User: How can an antibody grip a dioxygenase at a site where greasy side chains lie among charged groups and backbone atoms that need polar partners?

The target sequence is: MTQGPRVYGSERDDPAPGPQPGRDYRELTGGPLDGQLIEVTGWTEEDITTGAYLITPHSAFGPGGRASYGPTFSRPDGPWVWEGDVP

The starting antibody Fv is: VH: QVQLVQSGAEVKKPGASVKVSCKASGYNFITSYINWVRQAPGQGLEWMGWIDLLYGLTDYAQKVQGRVTMTADTSTSTAYMDLRSLRSDDTAVYYCARRLSWSKTYRLDVWGQGTTVTVSS VL: DIVMTQTPLSLSVTPGQPASISCKSSQSVLDSDGDTRLYWYLQKPGQPPQLLIYEVSNRASGVPDRFSGSGSGTDFTLKISRVEAEDVGIYYCMQSFQQLYTFGQGTKVEIK

Model: It has to cover nonpolar surface while compensating polar groups for the water they lose. Every structure and binding outcome here is computed, and none is measured. Antibody residues are marked heavy or light and numbered sequentially along each chain. Each round is compared with the template, the best design so far.

User: Is the variant with heavy N28D/Y106F and light S61T going to bind worse?

Model: Yes, it is predicted to. In the template, heavy N28 hydrogen-bonds to target E39, heavy Y106 to target R66, and the light S61 backbone to target E46. The variant has no reliable pose. Placing an acid beside a glutamate and deleting the tyrosine hydroxyl could both hurt.

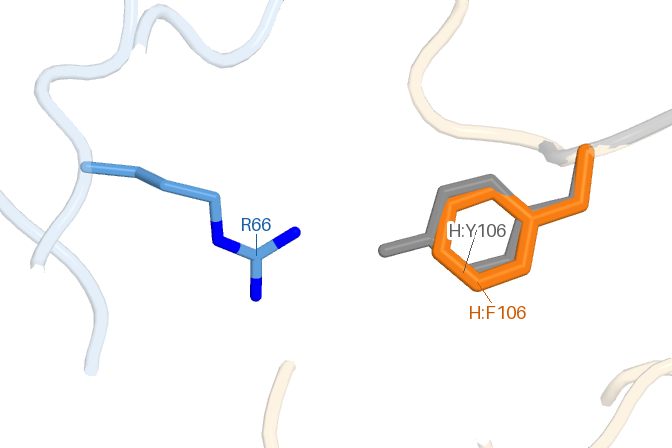
Heavy Y106F is overlaid on the template pose near target R66, with the old side chain gray, the new orange and the target blue. Each close-up shows one of several predicted models, with close polar atoms joined by dashes; the discussion ignores those that don't recur across predictions.

User: Does light Y54H confer improved recognition?

Model: No, predicted recognition worsens. This framework tyrosine only grazes target E46, yet the histidine variant cannot be placed with confidence. So faint a contact doesn't explain the loss.

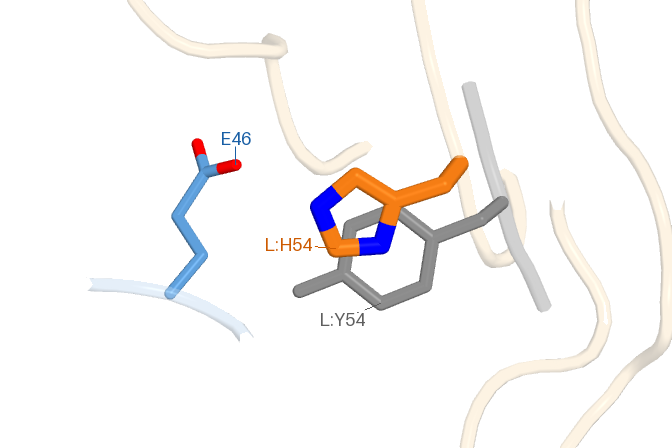
Light Y54H appears beside target E46.

User: What's the binding verdict on heavy L100I/R107E?

Model: Unfavorable: weaker predicted binding. In CDR-H3, heavy L100 rests against target W43 and D47, and heavy R107 forms a salt bridge with that aspartate. The new pose is uncertain, but reversing the charge plausibly turns attraction into repulsion. Isoleucine's different branching may also matter.

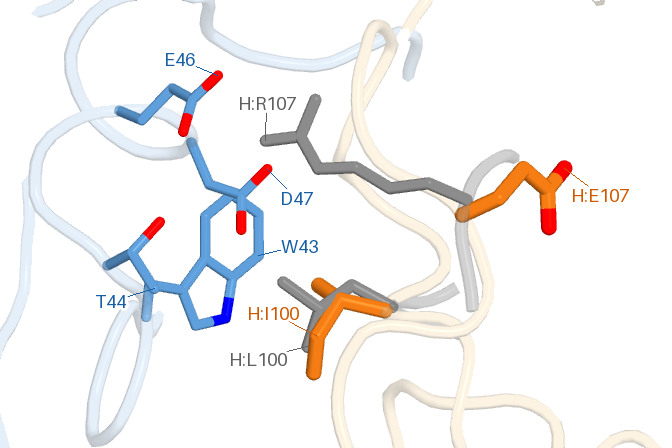
Heavy L100I/R107E is overlaid on the template pose near target W43 and D47.

User: Will heavy W102F with light D33N bind worse?

Model: Yes, worse in the prediction. Heavy W102 in CDR-H3 nestles among target Y8, I38, W43 and L54 and pairs backbones with target Y53, to which light D33 in CDR-L1 also hydrogen-bonds. No dependable pose emerges for the variant; either the smaller ring or the lost charge could be responsible.

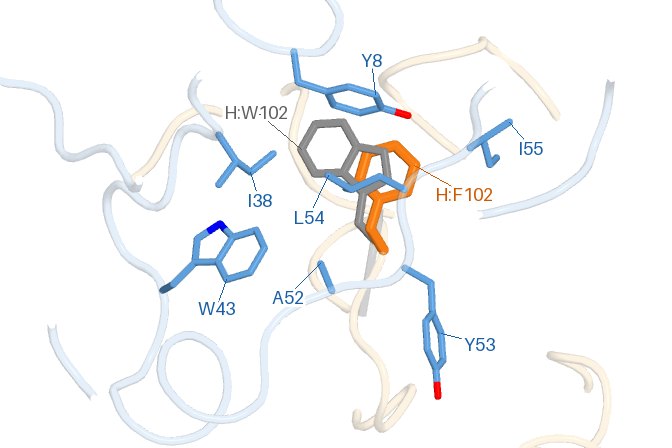
Heavy W102F is shown among target Y8, I38, W43, Y53 and L54.

User: Does heavy Y106R with light L100P improve recognition?

Model: No, modelled recognition worsens, and the pose is unresolved. Arginine replaces a hydrogen-bond partner of target R66 with a potentially repelling charge. Light L100 has no lasting target contact, but proline could distort its loop, CDR-L3.

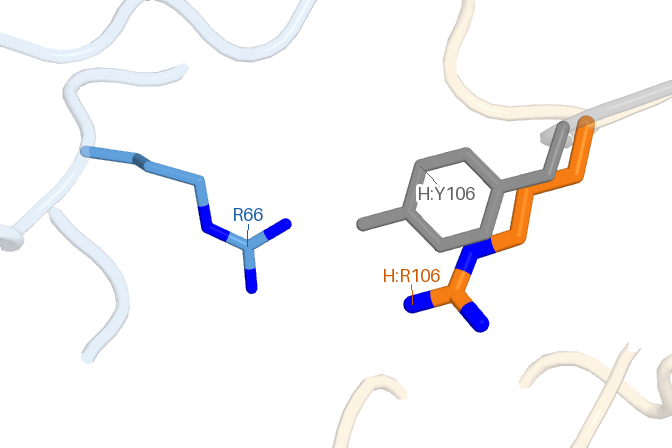
Heavy Y106R appears with target R66.

User: What's the verdict on heavy D52E?

Model: Favorable: much stronger predicted binding, making this the template. The CDR-H2 aspartate has no stable contact, whereas glutamate, one methylene longer, lies against target I55. The antibody shifts, bringing heavy Y33 and Y55 onto target I55 and heavy L54 onto target Y8, while heavy V2 and N28 leave target G42 and E39. The gain probably reflects this wider nonpolar contact.

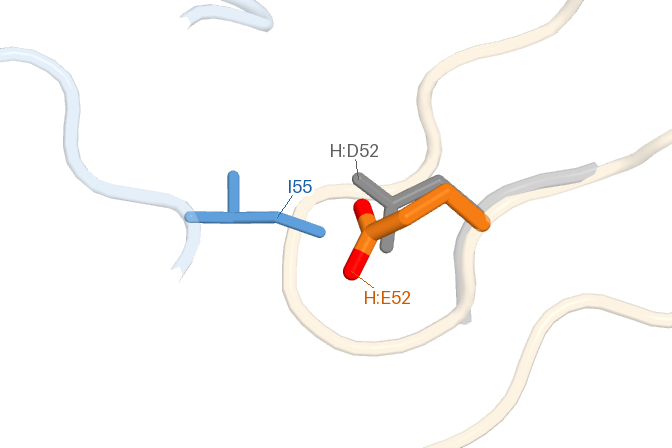
Heavy D52E is shown by target I55, with the old binder overlaid on the new pose.

User: Is heavy S103A with light S32F going to bind worse?

Model: No, it is predicted to bind better, and both replacements join the template. Neither serine engages the target steadily. Light F32 in CDR-L1 now covers target Y53, V86 and P87, while heavy A103 just brushes target Y53. Heavy K104 loses its hydrogen bond to target S68, and heavy Y106 its packing against target Y53. Burying the new ring likely outweighs those losses, though its effect isn't isolated.

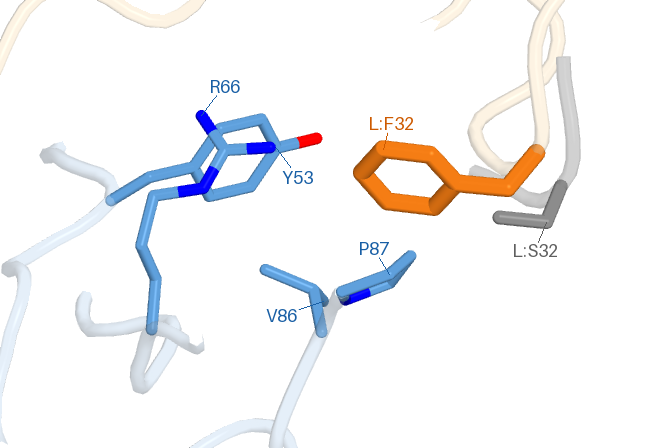
Light S32F appears with target Y53, R66, V86 and P87.

User: Does heavy L54D/S101M with light R37F improve recognition?

Model: No, predicted recognition worsens sharply, with no trustworthy pose. Heavy L54 in CDR-H2 sits against target Y8 and G9, where burying an aspartate could be costly. Heavy S101 skims target Y53 and light R37 has no regular contact, but replacing either might disturb the loops.

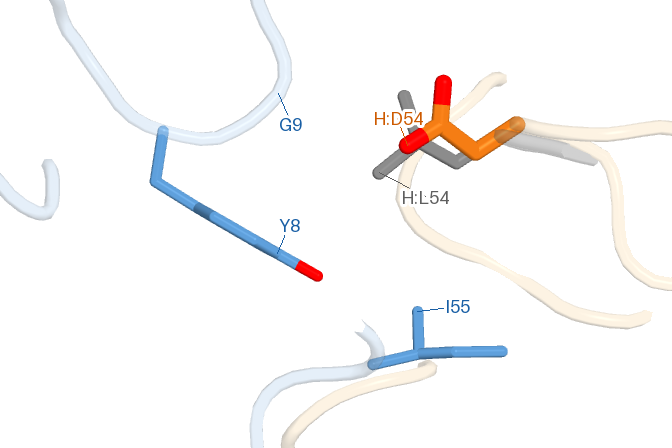
Heavy L54D is overlaid on the template pose near target Y8, G9 and I55.

User: What's the verdict on heavy L57G/S101H with light F32S?

Model: Unfavorable: much weaker computed binding. Light S32 gives up the ring's contacts with target Y53, V86 and P87, and heavy G57 in CDR-H2 loses leucine's contact with target P63. Heavy H101 gains packing against target Y8 and I55, apparently too little to compensate.

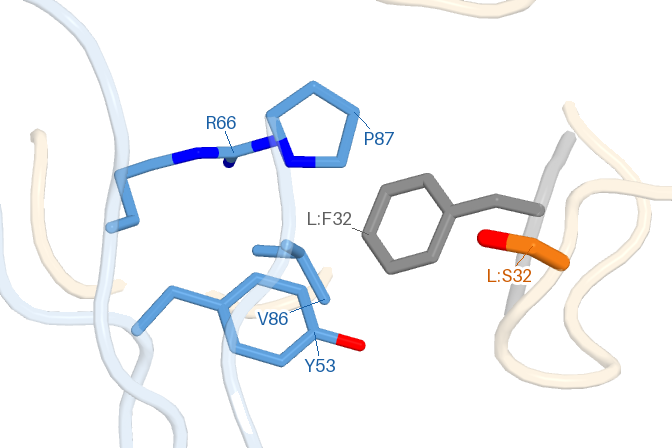
Light F32S is drawn beside target Y53, V86 and P87.

User: Will heavy Y55N/W102Q with light F32S bind worse?

Model: Yes, far worse by prediction, and in a different pose. Heavy Y55's contacts with target I55, T56 and P57 disappear, as do those of light F32. Heavy Q102 keeps the backbone bond to target Y53 and touches target W43 and L54. Removing three aromatic side chains probably sacrifices too much buried surface.

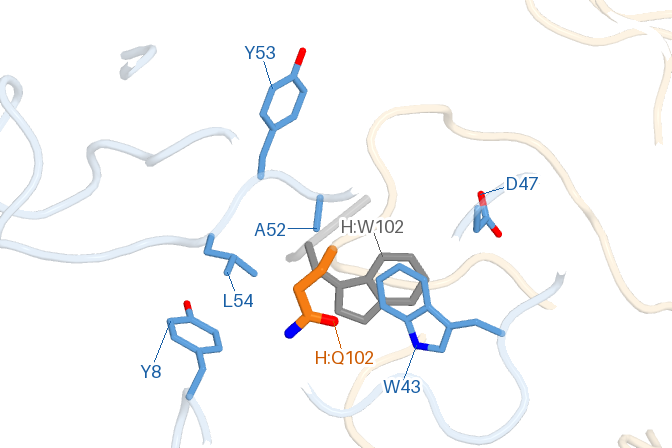
Heavy W102Q appears among target W43, Y53 and L54.

User: Does heavy K104V with light Q99D improve recognition?

Model: No, predicted recognition falls steeply, leaving the pose in doubt. Heavy K104 in CDR-H3 runs along target G51, A52 and Y53, hydrogen-bonds to the target T50 backbone and forms a salt bridge with target E83. Valine lacks both the reach and the charge, a likely cause. Light Q99 in CDR-L3 only grazes target R66 and P87, though its replacement may contribute.

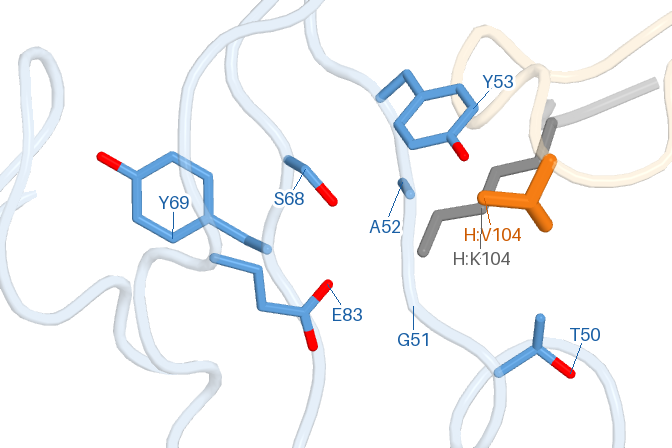
Heavy K104V is shown with target T50, G51, A52, Y53 and E83.

User: What's the verdict on heavy T31Q?

Model: Indifferent: no real change in predicted binding, so the template stays. The CDR-H1 threonine has no persistent contact, and glutamine only skims target I38, E39 and W43, seemingly too lightly to matter.

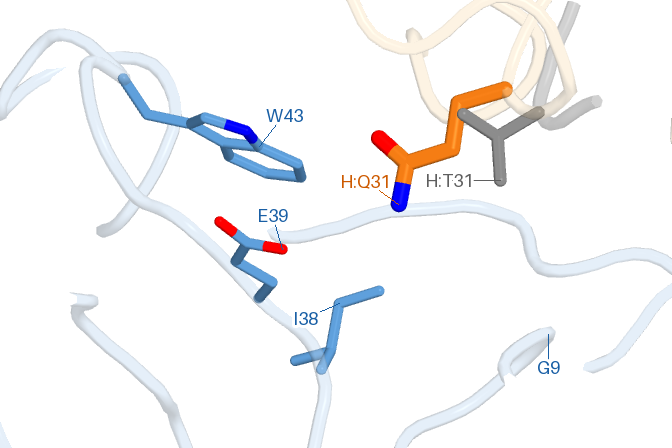
Heavy T31Q appears near target I38, E39 and W43.

User: Is heavy E52D/L57I with light F32S going to bind worse?

Model: Yes, it is expected to bind far worse. Heavy D52 still meets target I55 here, so that contact doesn't strictly require glutamate. Heavy I57 keeps target P63 and adds G64. The clearest loss is light F32's contact with target Y53, V86 and P87, although the heavy replacements may share the blame.

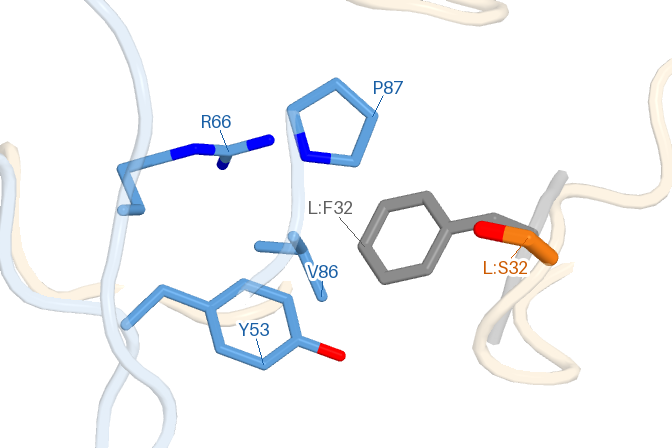
Light F32S is shown with target Y53, R66, V86 and P87.

User: Does heavy T31Q/Y33H with light A60K improve recognition?

Model: Yes, predicted recognition improves, and all three enter the template. In CDR-H1, heavy Q31 gains a faint touch on target I38, and heavy H33 brushes target I55 just as tyrosine does. Light position 60 in CDR-L2 makes no sustained contact either way. These contacts don't explain the gain.

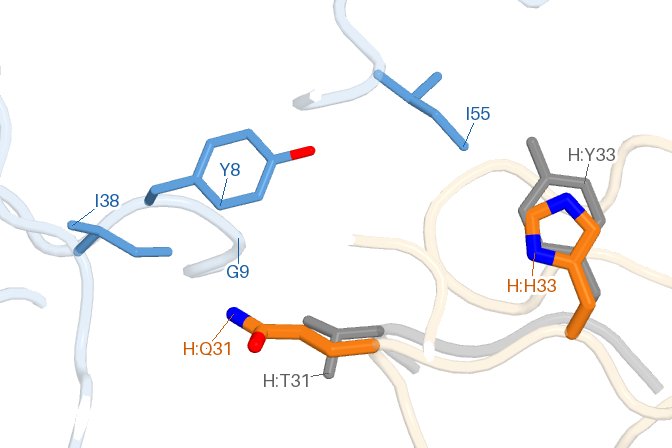
Heavy T31Q/Y33H appears with target Y8, G9, I38 and I55.

User: What's the verdict on heavy Q31N/Y106R?

Model: Unfavorable: much weaker predicted binding, without a convincing pose. Heavy Q31 has only its faint contact with target I38 to lose, whereas heavy Y106 both leans on target R66 and hydrogen-bonds to it. Repulsion between arginines is again plausible, though neither round tests it alone.

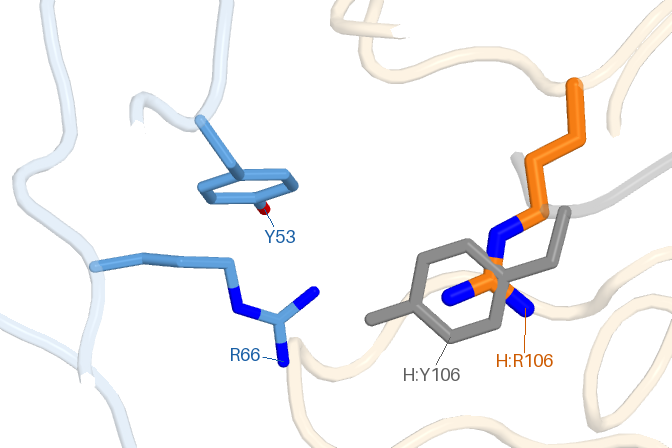
Heavy Y106R is drawn near target Y53 and R66.

User: Will heavy W102L/Y106F bind worse?

Model: Yes, far worse in the model. Heavy F106, lacking the hydroxyl, loses target R66. Heavy L102 keeps target W43 and the backbone bond to target Y53, trading target D47 for Y8 and L54. The pose shifts: heavy V2 and N28 regain their starting contacts, while heavy E52, heavy Y55 and light F32 lose target I55, P57 and P87 respectively. One or both original side chains may help hold the favored orientation.

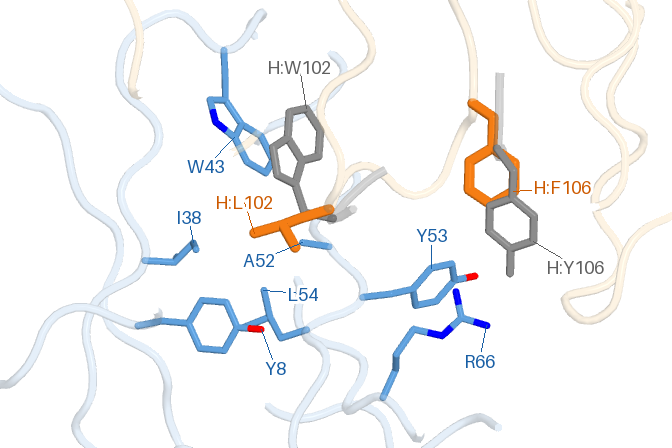
Heavy W102L/Y106F appears among target Y8, W43, Y53, L54 and R66.

User: Which design is best overall?

Model: The one carrying heavy T31Q/Y33H/D52E/S103A and light S32F/A60K. It has a confidently modelled interface and is predicted to bind far better than the start.

Its sequence is: VH: QVQLVQSGAEVKKPGASVKVSCKASGYNFIQSHINWVRQAPGQGLEWMGWIELLYGLTDYAQKVQGRVTMTADTSTSTAYMDLRSLRSDDTAVYYCARRLSWAKTYRLDVWGQGTTVTVSS VL: DIVMTQTPLSLSVTPGQPASISCKSSQSVLDFDGDTRLYWYLQKPGQPPQLLIYEVSNRKSGVPDRFSGSGSGTDFTLKISRVEAEDVGIYYCMQSFQQLYTFGQGTKVEIK

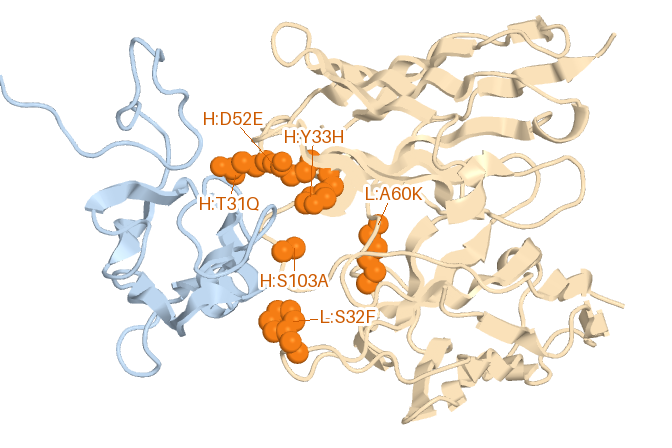
The whole complex shows the target pale blue, the binder pale orange and side chains that differ from the start as orange spheres.

User: What does this target want from a binder?

Model: The predictions favor a CDR-H3 that combines packing with polar bonds: tryptophan at heavy 102 against target W43 and pairing backbones with target Y53, lysine at heavy 104 reaching target T50 and E83, and tyrosine at heavy 106 bonding to target R66.

Around that core, they favor glutamate at heavy 52 against target I55, the only gain traced to a single replacement. Nonpolar heavy L54 covers target Y8 and G9, and aromatic heavy Y55 covers target I55 and P57. Light F32 lays a ring over target Y53, V86 and P87, with light D33 hydrogen-bonding to that tyrosine.

They disfavor shrinking the aromatic side chains at these contacts, shortening the lysine, putting arginine opposite target R66, or placing acids at heavy 54 or 107. Those cautions are inferred from combined replacements, while histidine at light 54 weakens predicted binding on its own.